# Reading a Binder Surface on Phosphoglycolate Phosphatase

## The surface being covered

The binder covers a patch of mixed character on its target, phosphoglycolate phosphatase from Gemmataceae: a greasy stretch of helix, with an arginine at one side, acidic residues at another and prolines along an edge. This enzyme removes phosphate from phosphoglycolate. The binder is a 76-residue minibinder built from helices.

Target sequence: MPMSPVRAVFFDLGNTLVVSADRSWVPGAKAALADLRSRNLRLGVISNTGGRTREQLNPLLPADFDWAVFAPSLVILSGEVGYEKPSPEIFRRATDSSGVPAGECLFCTEDLIDTLVAQRVGMAAARVQPPPHADIGELVAALAAAGVLPQARPPEGTCPSGRA
Starting binder sequence: MTNKEELKLLKNELKELKEEYKDDEDGEIYDELEEAEEIFDELFENLDVESDDTFYSILKFMKPALKKKFYKKLNQ

Co-folded model of the target and the binder:
């Protein structure tokens, strides 16, 4: 785990955020992304896409999948950058794009080899169980409890008159 | 940790995975894992695994075999 809270969190797509077999969300993934968006960190993706661009990938994702959840420069797809996992170059591309030291970047995936390579380039890594056992909400809760994630920002406009 | 030491740890992961499938009646996954282990041993013995290009090529080879743990838990 990093010595300080991470400033960027990257996710694998297949069997981490999206169930590859049927294009549904992994349990808890959508709500976990919303939670992470409330924190002072940037979200990204590192995914092998079989030559597909972002647009070509859209029909293979949930209908309500929204790339705008992720920082545009932190969506690293093998079909767009020309490297795939487990090549260290795709991970270096991700950390270079983040603008922060690799040790302040976290990669979340179900794949053992990919966590190993992410760690070799200096990233923190967290391994999740694949569906049906995956629960991305439990992952986020564990990371928050361990001090890996920055605190959630307070909601705007939460100061109504006359209450404590 | 050297590349060689890390590959030995990954081979241990493969060996443990093979044990999880030893009692499957059809034996198909066990046989695939045994073949992967034999190919790994050939690569490990005959290549300069401290070369990073070689190391990452071996990791790429091992990746599908090590995913079999997730196939047992997944209904893909």
């Amino acid at each position: 785990m990093p010595m300080s809270p991470v400033r960027a969190v990257f996710f694998d797509l297949g069997n981490t955020l999206v169930v590859s077999a049927d294009r549904s969300w992994v349990p808890g993934a959508k709500a976990a992304l919303a939670d992470l968006r409330s924190r002072n960190l940037r979200l990204g993706v590192i995914s092998n896409t079989g030559g597909r661009t972002r647009e070509q990938l859209n029909p293979l994702l949930p209908a309500d999948f929204d790339w705008a959840v992720f920082a545009p420069s932190l969506v690293i797809l093998s079909g767009e950058v020309g490297y795939e996992k487990p090549s260290p170059e795709i991970f270096r591309r991700a950390t270079d794009s983040s603008g922060v030291p690799a040790g302040e970047c976290l990669f979340c995936t179900e794949d053992l080899i990919d966590t190993l390579v992410a760690q070799r380039v200096g990233m923190a890594a967290a391994r999740v169980q694949p569906p049906p056992h995956a629960d991305i909400g439990e992952l986020v809760a564990a990371l928050a409890a361990a001090g890996v994630l920055p605190q959630a920002r307070p909601p705007e406009g939460t100061c109504p008159s006359g209450r404590a | 940790m050297t590349n060689k030491e890390e590959l030995k740890l990954l081979k241990n992961e493969l060996k443990e995975l093979k044990e999880e499938y030893k009692d499957d009646e059809d034996g198909e996954i066990y046989d695939e894992l045994e073949e992967a282990e034999e190919i790994f041993d050939e690569l490990f013995e005959n290549l300069d695994v401290e070369s990073d290009d070689t190391f990452y090529s071996i990791l790429k080879f091992m990746k599908p075999a090590l995913k079999k743990k997730f196939y047992k838990k997944l209904n893909q």

Both the structures and the verdicts here come from a computer model, and nothing was measured at the bench. Whether any design really binds is unknown.

On the target, Leu112, Ile113, Leu116 and Val117 form the nonpolar stretch. Arg120 lies on the same helix. Glu84, Glu110, Asp111 and Asp114 bring negative charge, while Pro86, Pro88 and Pro130 to Pro132 offer flat, nonpolar surface. The binder meets them mainly through helices 1 and 3, with helix 4 and nearby loops reaching the prolines.

Every substitution below is in the binder. Each variant is compared with the parent, the best design so far, which at first is the starting design.

## The arginine corner and the proline edge

Q: What happens when the parent takes F55E on helix 3 with F70M and K73F on helix 4?

A: The variant is predicted to be very harmful, and the parent stays. In the parent, Phe55 packs on the target's Arg120, Phe70 packs on Glu110 and Pro130, and Lys73 makes only slight contact with Gln129 and His133. The model finds no reliable placement for the variant, so its new contacts can't be read. Losing the aromatic ring beside Pro130 may contribute, but the three substitutions can't be separated.

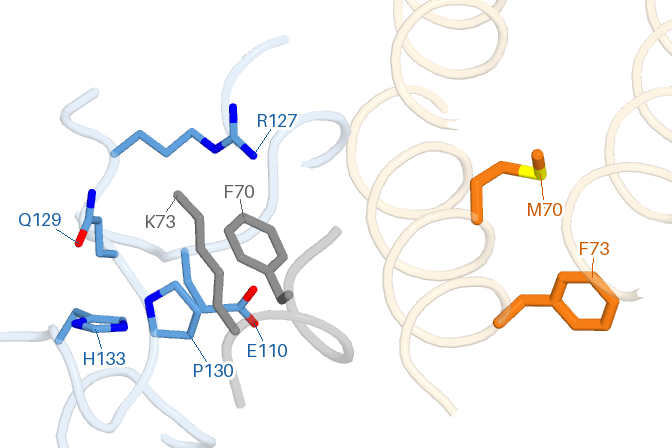
K73F and F70M, laid onto the earlier design's pose near target residues Glu110, Gln129, Pro130 and His133, with old side chains gray, new ones orange and the target's blue. Here and below, any dashes link polar atoms that lie close in one sampled model; the text goes by what most predictions agree on, which may be fewer bonds.

Q: How does the parent respond to K73Y on helix 4 and L74V in the loop after it?

A: The two are predicted to be harmless together: the variant ranks level with the parent, which is kept. Tyr73 now packs on the target's His133, where Lys73 made slight contact. Val74 only grazes Ala21 and Pro131, where Leu74 packed on Pro131 and Pro132. The gain at one position may offset the loss at the other. Binder Lys63 also gains contacts with Pro86 and Asp111.

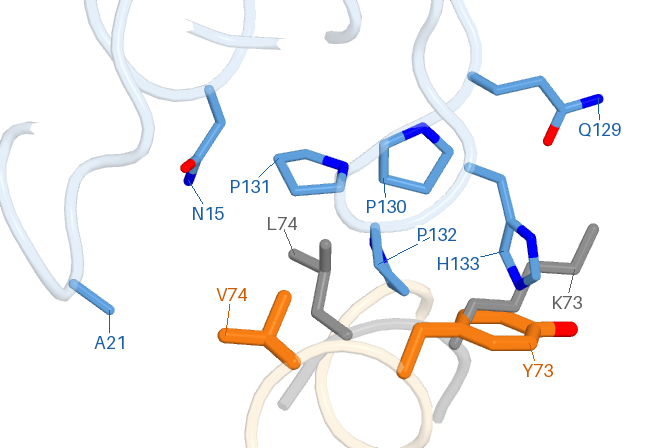
K73Y and L74V beside target residues Pro130, Pro131, Pro132 and His133.

Q: What do D52S, F55I and K63T, all on helix 3, do to the parent?

A: This variant comes out far behind in the prediction, so the parent is unchanged. Asp52 lightly touches the target's Arg120 and Phe55 packs on it. Lys63 packs on Asp111 and Ile113 and forms a salt bridge with Asp114. No trustworthy pose replaces these contacts. One likely factor is that threonine lacks the positive charge lysine offers the acidic residues, though the blame can't be assigned.

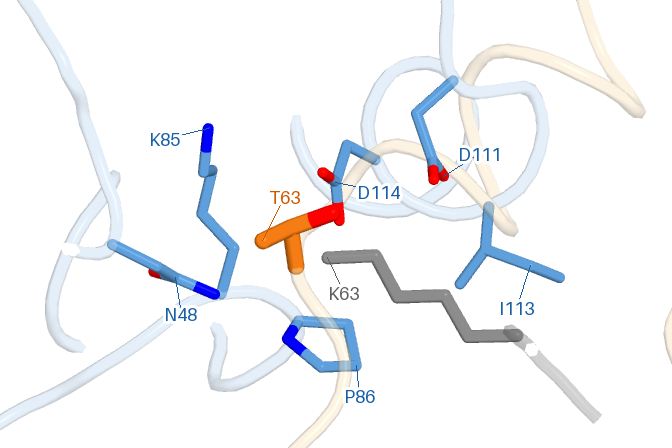
K63T, laid onto the earlier design's pose, near target residues Pro86, Asp111, Ile113 and Asp114.

## The nonpolar stretch

Q: What follows from L10F on helix 1, K60Q on helix 3 and K73A on helix 4?

A: By the score the variant is far inferior, and the parent carries on. Leu10 packs on the target's Ile113 and Leu116; Lys60 packs on Pro86 and pairs with Glu84; Lys73 makes only slight contact. The model can't place the variant with confidence. Phenylalanine is bulkier than leucine and may fit poorly against Ile113 and Leu116, but this grouping doesn't isolate it.

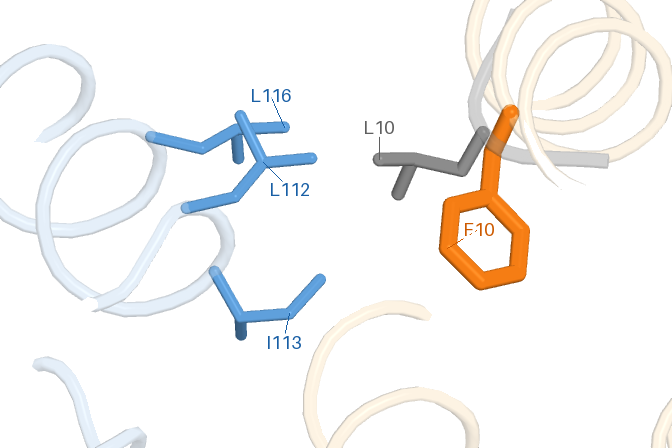
L10F, laid onto the earlier design's pose, near target residues Leu112, Ile113 and Leu116.

Q: What if D52G and L59I on helix 3 are joined by F70A on helix 4?

A: The variant is predicted to bind much more weakly, and the parent holds its place. Asp52 lightly touches the target's Arg120, Leu59 packs on Ile113, and Phe70 packs on Glu110 and Pro130. The new pose is too uncertain to show what becomes of them. Alanine leaves far less side chain to cover Pro130, which may be part of the cause.

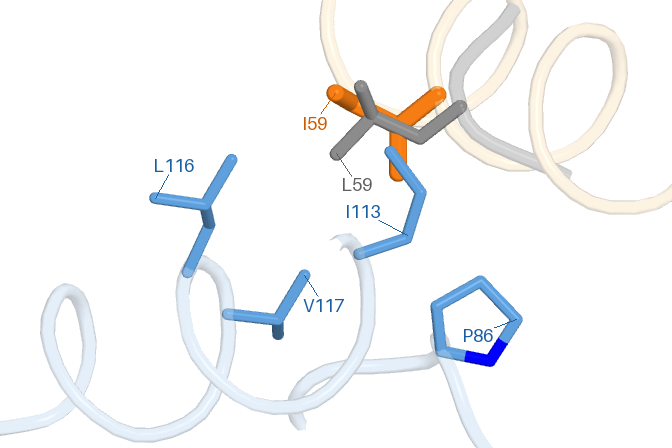
L59I beside target residues Pro86, Ile113, Leu116 and Val117.

Q: Do F55Y on helix 3 and K73E on helix 4 change the parent's standing?

A: Hardly: the pair is predicted to be harmless, and the parent is retained. Tyr55 still packs on the target's Arg120 and adds a hydrogen bond to it, as its polar hydroxyl allows. Glu73 lightly touches Pro130 to Pro132 and His133. Elsewhere, Lys63 gains Pro86 and Asp111 but no longer packs on Ile113, and Lys60 loses its salt bridge with Glu84. These gains and losses may roughly cancel.

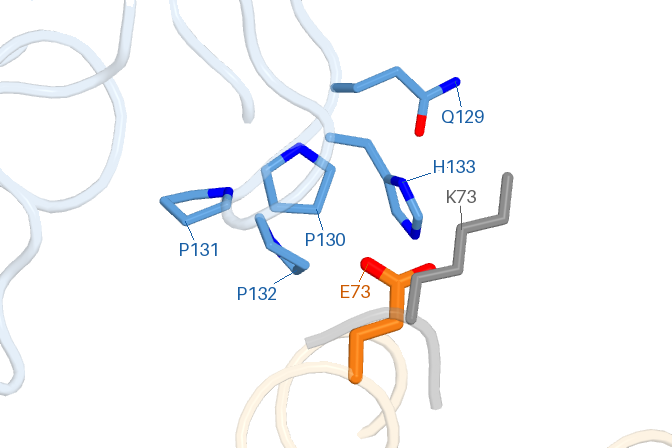
K73E near target residues Gln129, Pro130, Pro131, Pro132 and His133.

## The acidic patch

Q: What is the effect of E6N on helix 1 with K67Y in the loop before helix 4?

A: It is a strongly harmful combination in the prediction, and the parent remains. Glu6 forms a salt bridge with the target's Arg120, and Lys67 pairs with Glu110 and Asp111. The variant's own contacts can't be read from its doubtful pose. Both substitutions remove a charge that faces its opposite, a plausible reason for the drop, but neither is tested alone.

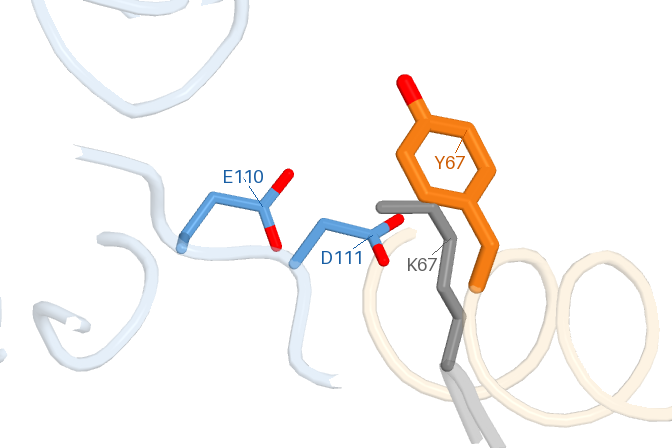
K67Y beside target residues Glu110 and Asp111.

Q: How does the parent fare with D52W on helix 3 and K73H on helix 4?

A: The variant falls far behind in the prediction and isn't carried forward. Both original side chains make only slight contact, Asp52 with the target's Arg120 and Lys73 with Gln129 and His133. Tryptophan removes a negative charge near Arg120, which may matter. Still, such light contacts don't fully explain so large a fall, and no dependable pose helps.

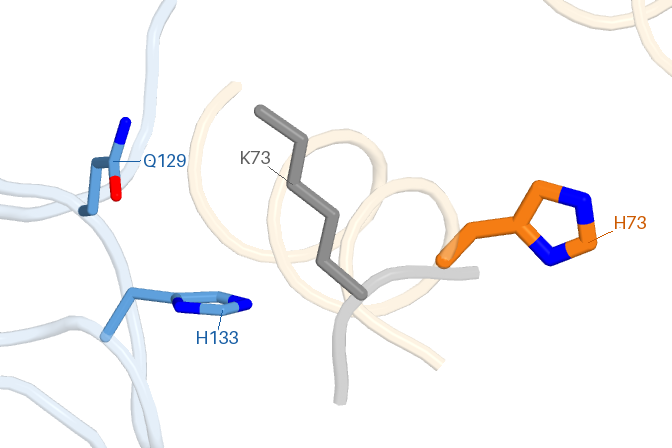
K73H, laid onto the earlier design's pose, near target residues Gln129 and His133.

Q: What happens with K63E on helix 3 and K67H in the loop?

A: This pairing is far inferior by the score, leaving the parent in place. Lys63 packs on the target's Asp111 and Ile113 and pairs with Asp114, while Lys67 pairs with Glu110 and Asp111. No firm pose emerges for the variant. Glutamate would bring negative charge to a negative patch, so repulsion is a reasonable inference, although K67H may share the effect.

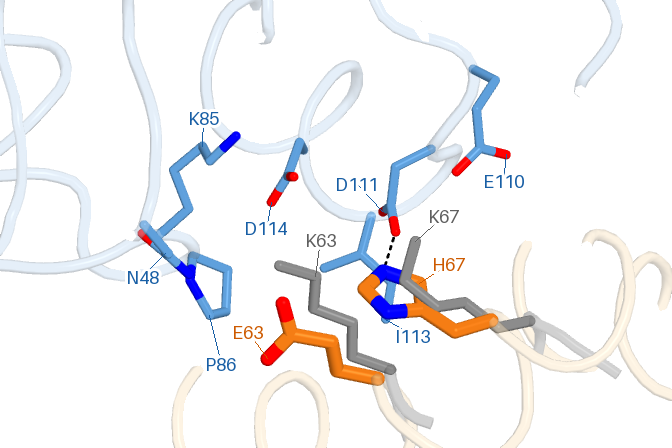
K63E and K67H near target residues Glu110, Asp111, Ile113 and Asp114.

## Helix 1 beside Leu116

Q: What do E6S and L14I, both on helix 1, do to the parent?

A: The variant is predicted to bind much more tightly and becomes the new parent. Ser6 packs on the target's Leu116 in place of Glu6's salt bridge with Arg120; position 14 has no steady target contact before or after. Elsewhere, binder Glu13 now pairs with Arg127 and Asp52 with Arg120, and Leu59 reaches Leu116. Leu10 leaves Leu116, and Lys60 loses Glu84 and Pro86. The new pairings of opposite charge may outweigh the losses, but credit can't be divided between the two substitutions.

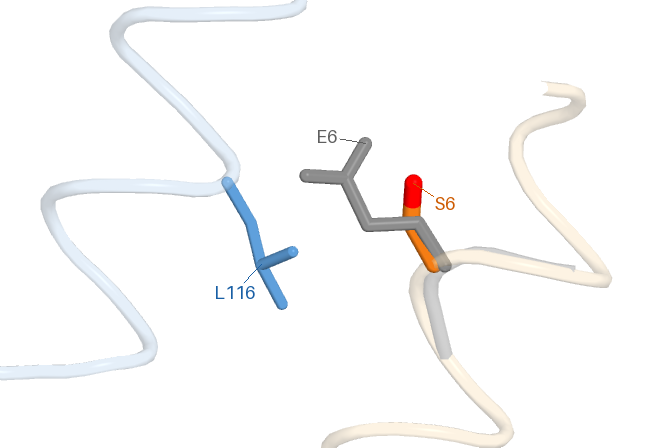
E6S beside target residue Leu116, with the old binder laid onto the new pose.

Q: Does this parent change with E28S on helix 2 and F55Y on helix 3?

A: It does, for the worse: the variant comes out behind in the prediction and is set aside. Residue 28 has no steady target contact in either design, and Tyr55 keeps Phe55's packing on the target's Arg120. The visible losses lie elsewhere: Ser6 and Leu59 leave Leu116, and Leu59 also leaves Val117. Lys63 gains packing on Asp114. Reduced nonpolar contact may explain the result, but which substitution causes it is unclear.

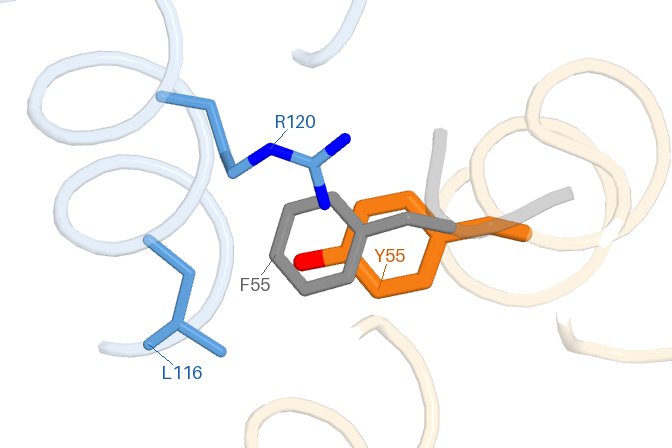
F55Y near target residues Leu116 and Arg120.

## The centre of helix 3

Q: What if N3T on helix 1 is combined with L59R on helix 3?

A: The variant is predicted to be severely harmful, and the parent stands. Asn3 hydrogen-bonds to the target's Arg120, while Leu59 packs on Ile113, Leu116 and Val117. The variant settles into no convincing pose. Arginine would put a charge among nonpolar residues, a likely cost, though N3T may also contribute.

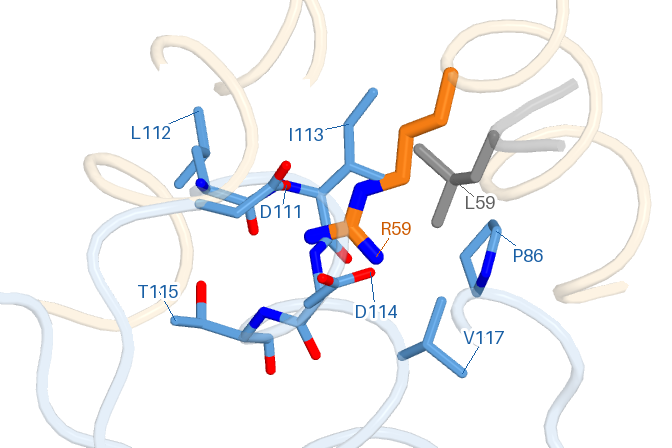
L59R, laid onto the earlier design's pose, near target residues Pro86, Ile113, Asp114 and Val117.

Q: And if position 59 becomes polar but uncharged, through L59Q, alongside K67A in the loop?

A: Again the variant is far inferior by the score, and the parent continues. Leu59 covers the target's Ile113, Leu116 and Val117, whereas Lys67 has no steady target contact in this parent. The replacement contacts remain unknown because the pose is unreliable. Glutamine's polarity suits that greasy surface poorly, which makes L59Q the likelier culprit, not a proven one.

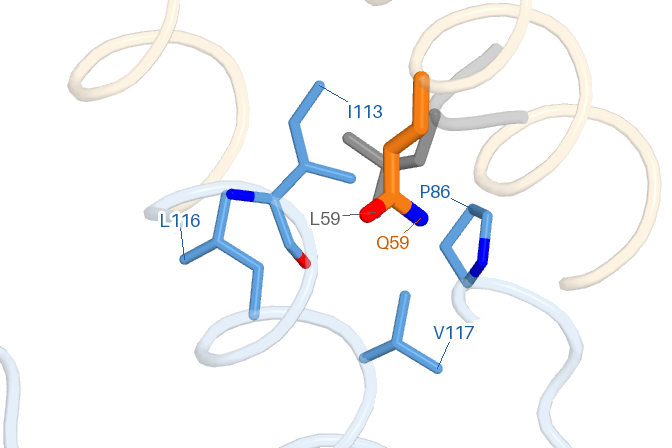
L59Q, laid onto the earlier design's pose, near target residues Pro86, Ile113, Leu116 and Val117.

## Helices 1 and 3 together

Q: How does the parent respond to L10I on helix 1, A36I on helix 2 and F55Y on helix 3?

A: The trio is predicted to be helpful, and the variant becomes the parent. Ile10 packs on the target's Ile113 and Leu116, where Leu10 packed on Ile113 alone. Residue 36 has no steady target contact, and Tyr55 keeps the packing on Arg120. Lys63 gains Lys85 and Asp114, and Tyr71 gains Pro130. Against this, Ser6 and Leu59 leave Leu116, and Tyr56 no longer packs on Arg120. The broader nonpolar contact of Ile10 may help, but the three aren't separated.

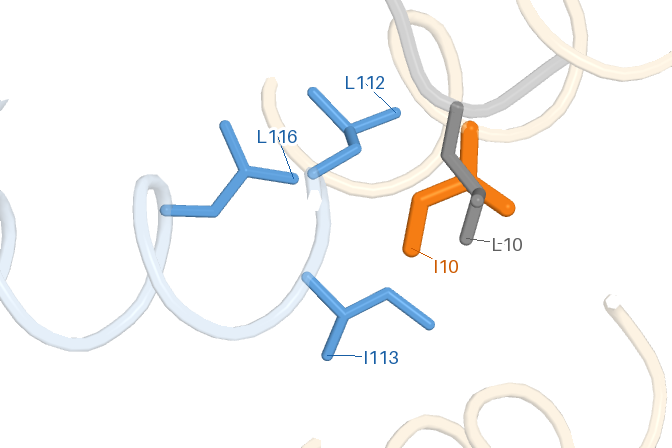
L10I beside target residues Leu112, Ile113 and Leu116.

Q: What do I10K on helix 1, Y56L on helix 3 and Y71F on helix 4 do together?

A: They are predicted to weaken binding greatly, so the parent is kept. Ile10 packs on the target's Ile113 and Leu116; Tyr56 packs on Pro88 and Val117 and hydrogen-bonds to Arg120; Tyr71 packs on Pro130. No clear pose shows what replaces them. A lysine charge against Ile113 and Leu116 is a probable problem, and leucine can't supply tyrosine's hydrogen bond either.

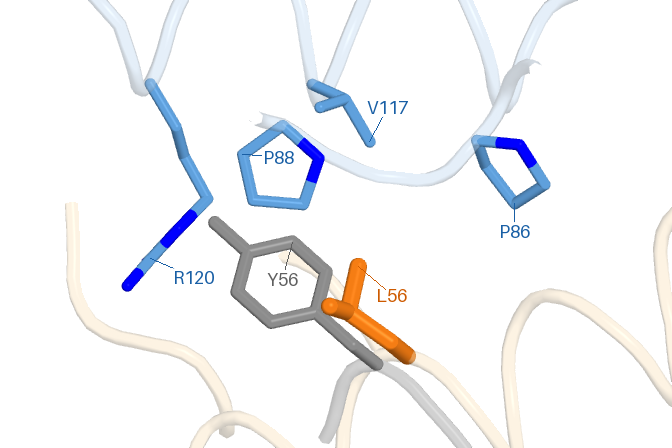
Y56L, laid onto the earlier design's pose, near target residues Pro86, Pro88, Val117 and Arg120.

Q: What is the result of N3D and E13V on helix 1 with K63E on helix 3?

A: The variant lands far behind in the prediction, and the parent is untouched. Asn3 hydrogen-bonds to the target's Arg120. Glu13 packs on Leu112 and pairs with Arg127. Lys63 packs on Lys85, Pro86, Ile113 and Asp114 and pairs with Asp111 and Asp114. The variant's pose is too unsure to read. Reversing the charge at 63 probably sets it against those acids, but the other two substitutions can't be cleared.

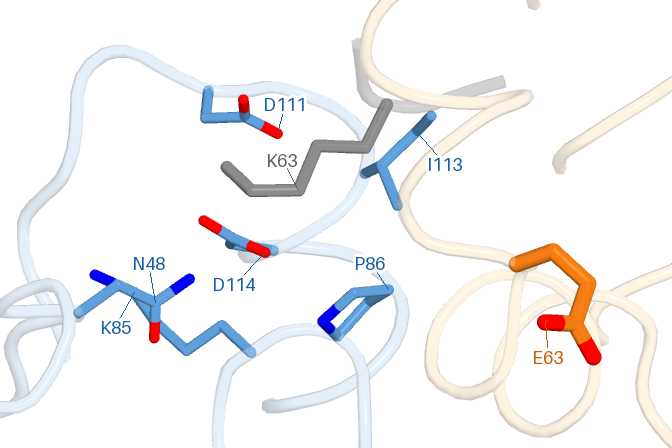
K63E, laid onto the earlier design's pose, near target residues Lys85, Pro86, Asp111 and Asp114.

Q: Can the parent absorb L59A on helix 3 and K72L on helix 4?

A: Yes, the variant is predicted to be harmless, ranking level with the parent, which is kept. Leu59 packs on the target's Ile113, while the smaller Ala59 only brushes Pro86, Ile113 and Val117. Residue 72 has no steady target contact either way. Binder Leu9 now packs on Leu116, Met62 on Ile113 and Tyr56 on Arg120, which may make up for the lost bulk.

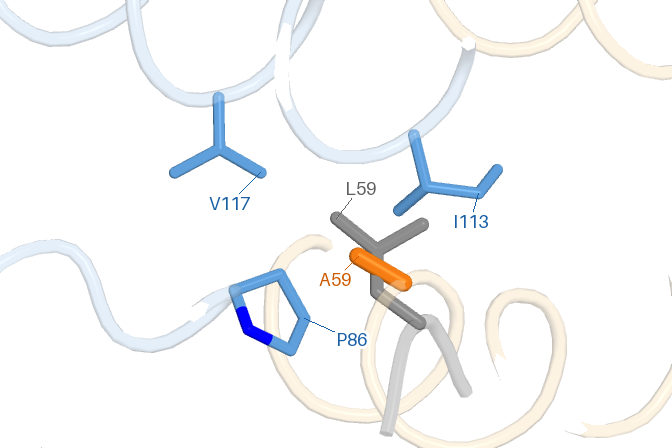
L59A near target residues Pro86, Ile113 and Val117.

The overall best is therefore the parent carrying E6S, L14I, L10I, A36I and F55Y, predicted to be far superior to the starting design.

Final binder sequence: MTNKESLKLIKNEIKELKEEYKDDEDGEIYDELEEIEEIFDELFENLDVESDDTYYSILKFMKPALKKKFYKKLNQ

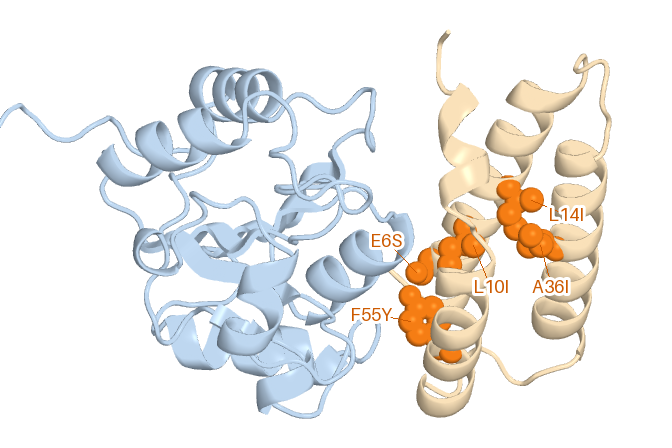
The whole final complex, with the target pale blue, the binder pale orange and the side chains that differ from the start shown as orange spheres.

## What this target wants from a binder

The predictions favor a nonpolar, branched side chain at position 10, facing the target's Ile113 and Leu116. Leucine and isoleucine both serve, while phenylalanine and lysine appear only in failing groups. Position 59 sits by the same stretch and tolerates alanine, so bulk isn't essential there. Arginine and glutamine are best avoided, though each was tested with a partner; isoleucine also failed, but in company that leaves its own effect open.

Near Arg120, the predictions favor an aromatic residue at 55, either phenylalanine or tyrosine, with Asn3, Asp52 and Tyr56 kept. Every group that changed one of those three failed, yet none tested it alone. Position 6 is subtler: serine belongs to a strongly improved pair and asparagine to a failed one, so loss of glutamate's charge can't by itself decide the outcome.

Facing Asp111 and Asp114, position 63 should stay lysine; threonine and glutamate occur only in failing groups. Glu13, opposite Arg127, is also worth keeping, on thinner evidence. Along the prolines, an aromatic residue at 70 looks prudent, while position 73 accepts tyrosine or glutamate in some settings. Above all, the predictions favor matching greasy with greasy and charge with opposite charge, and testing substitutions singly wherever a group leaves the cause in doubt.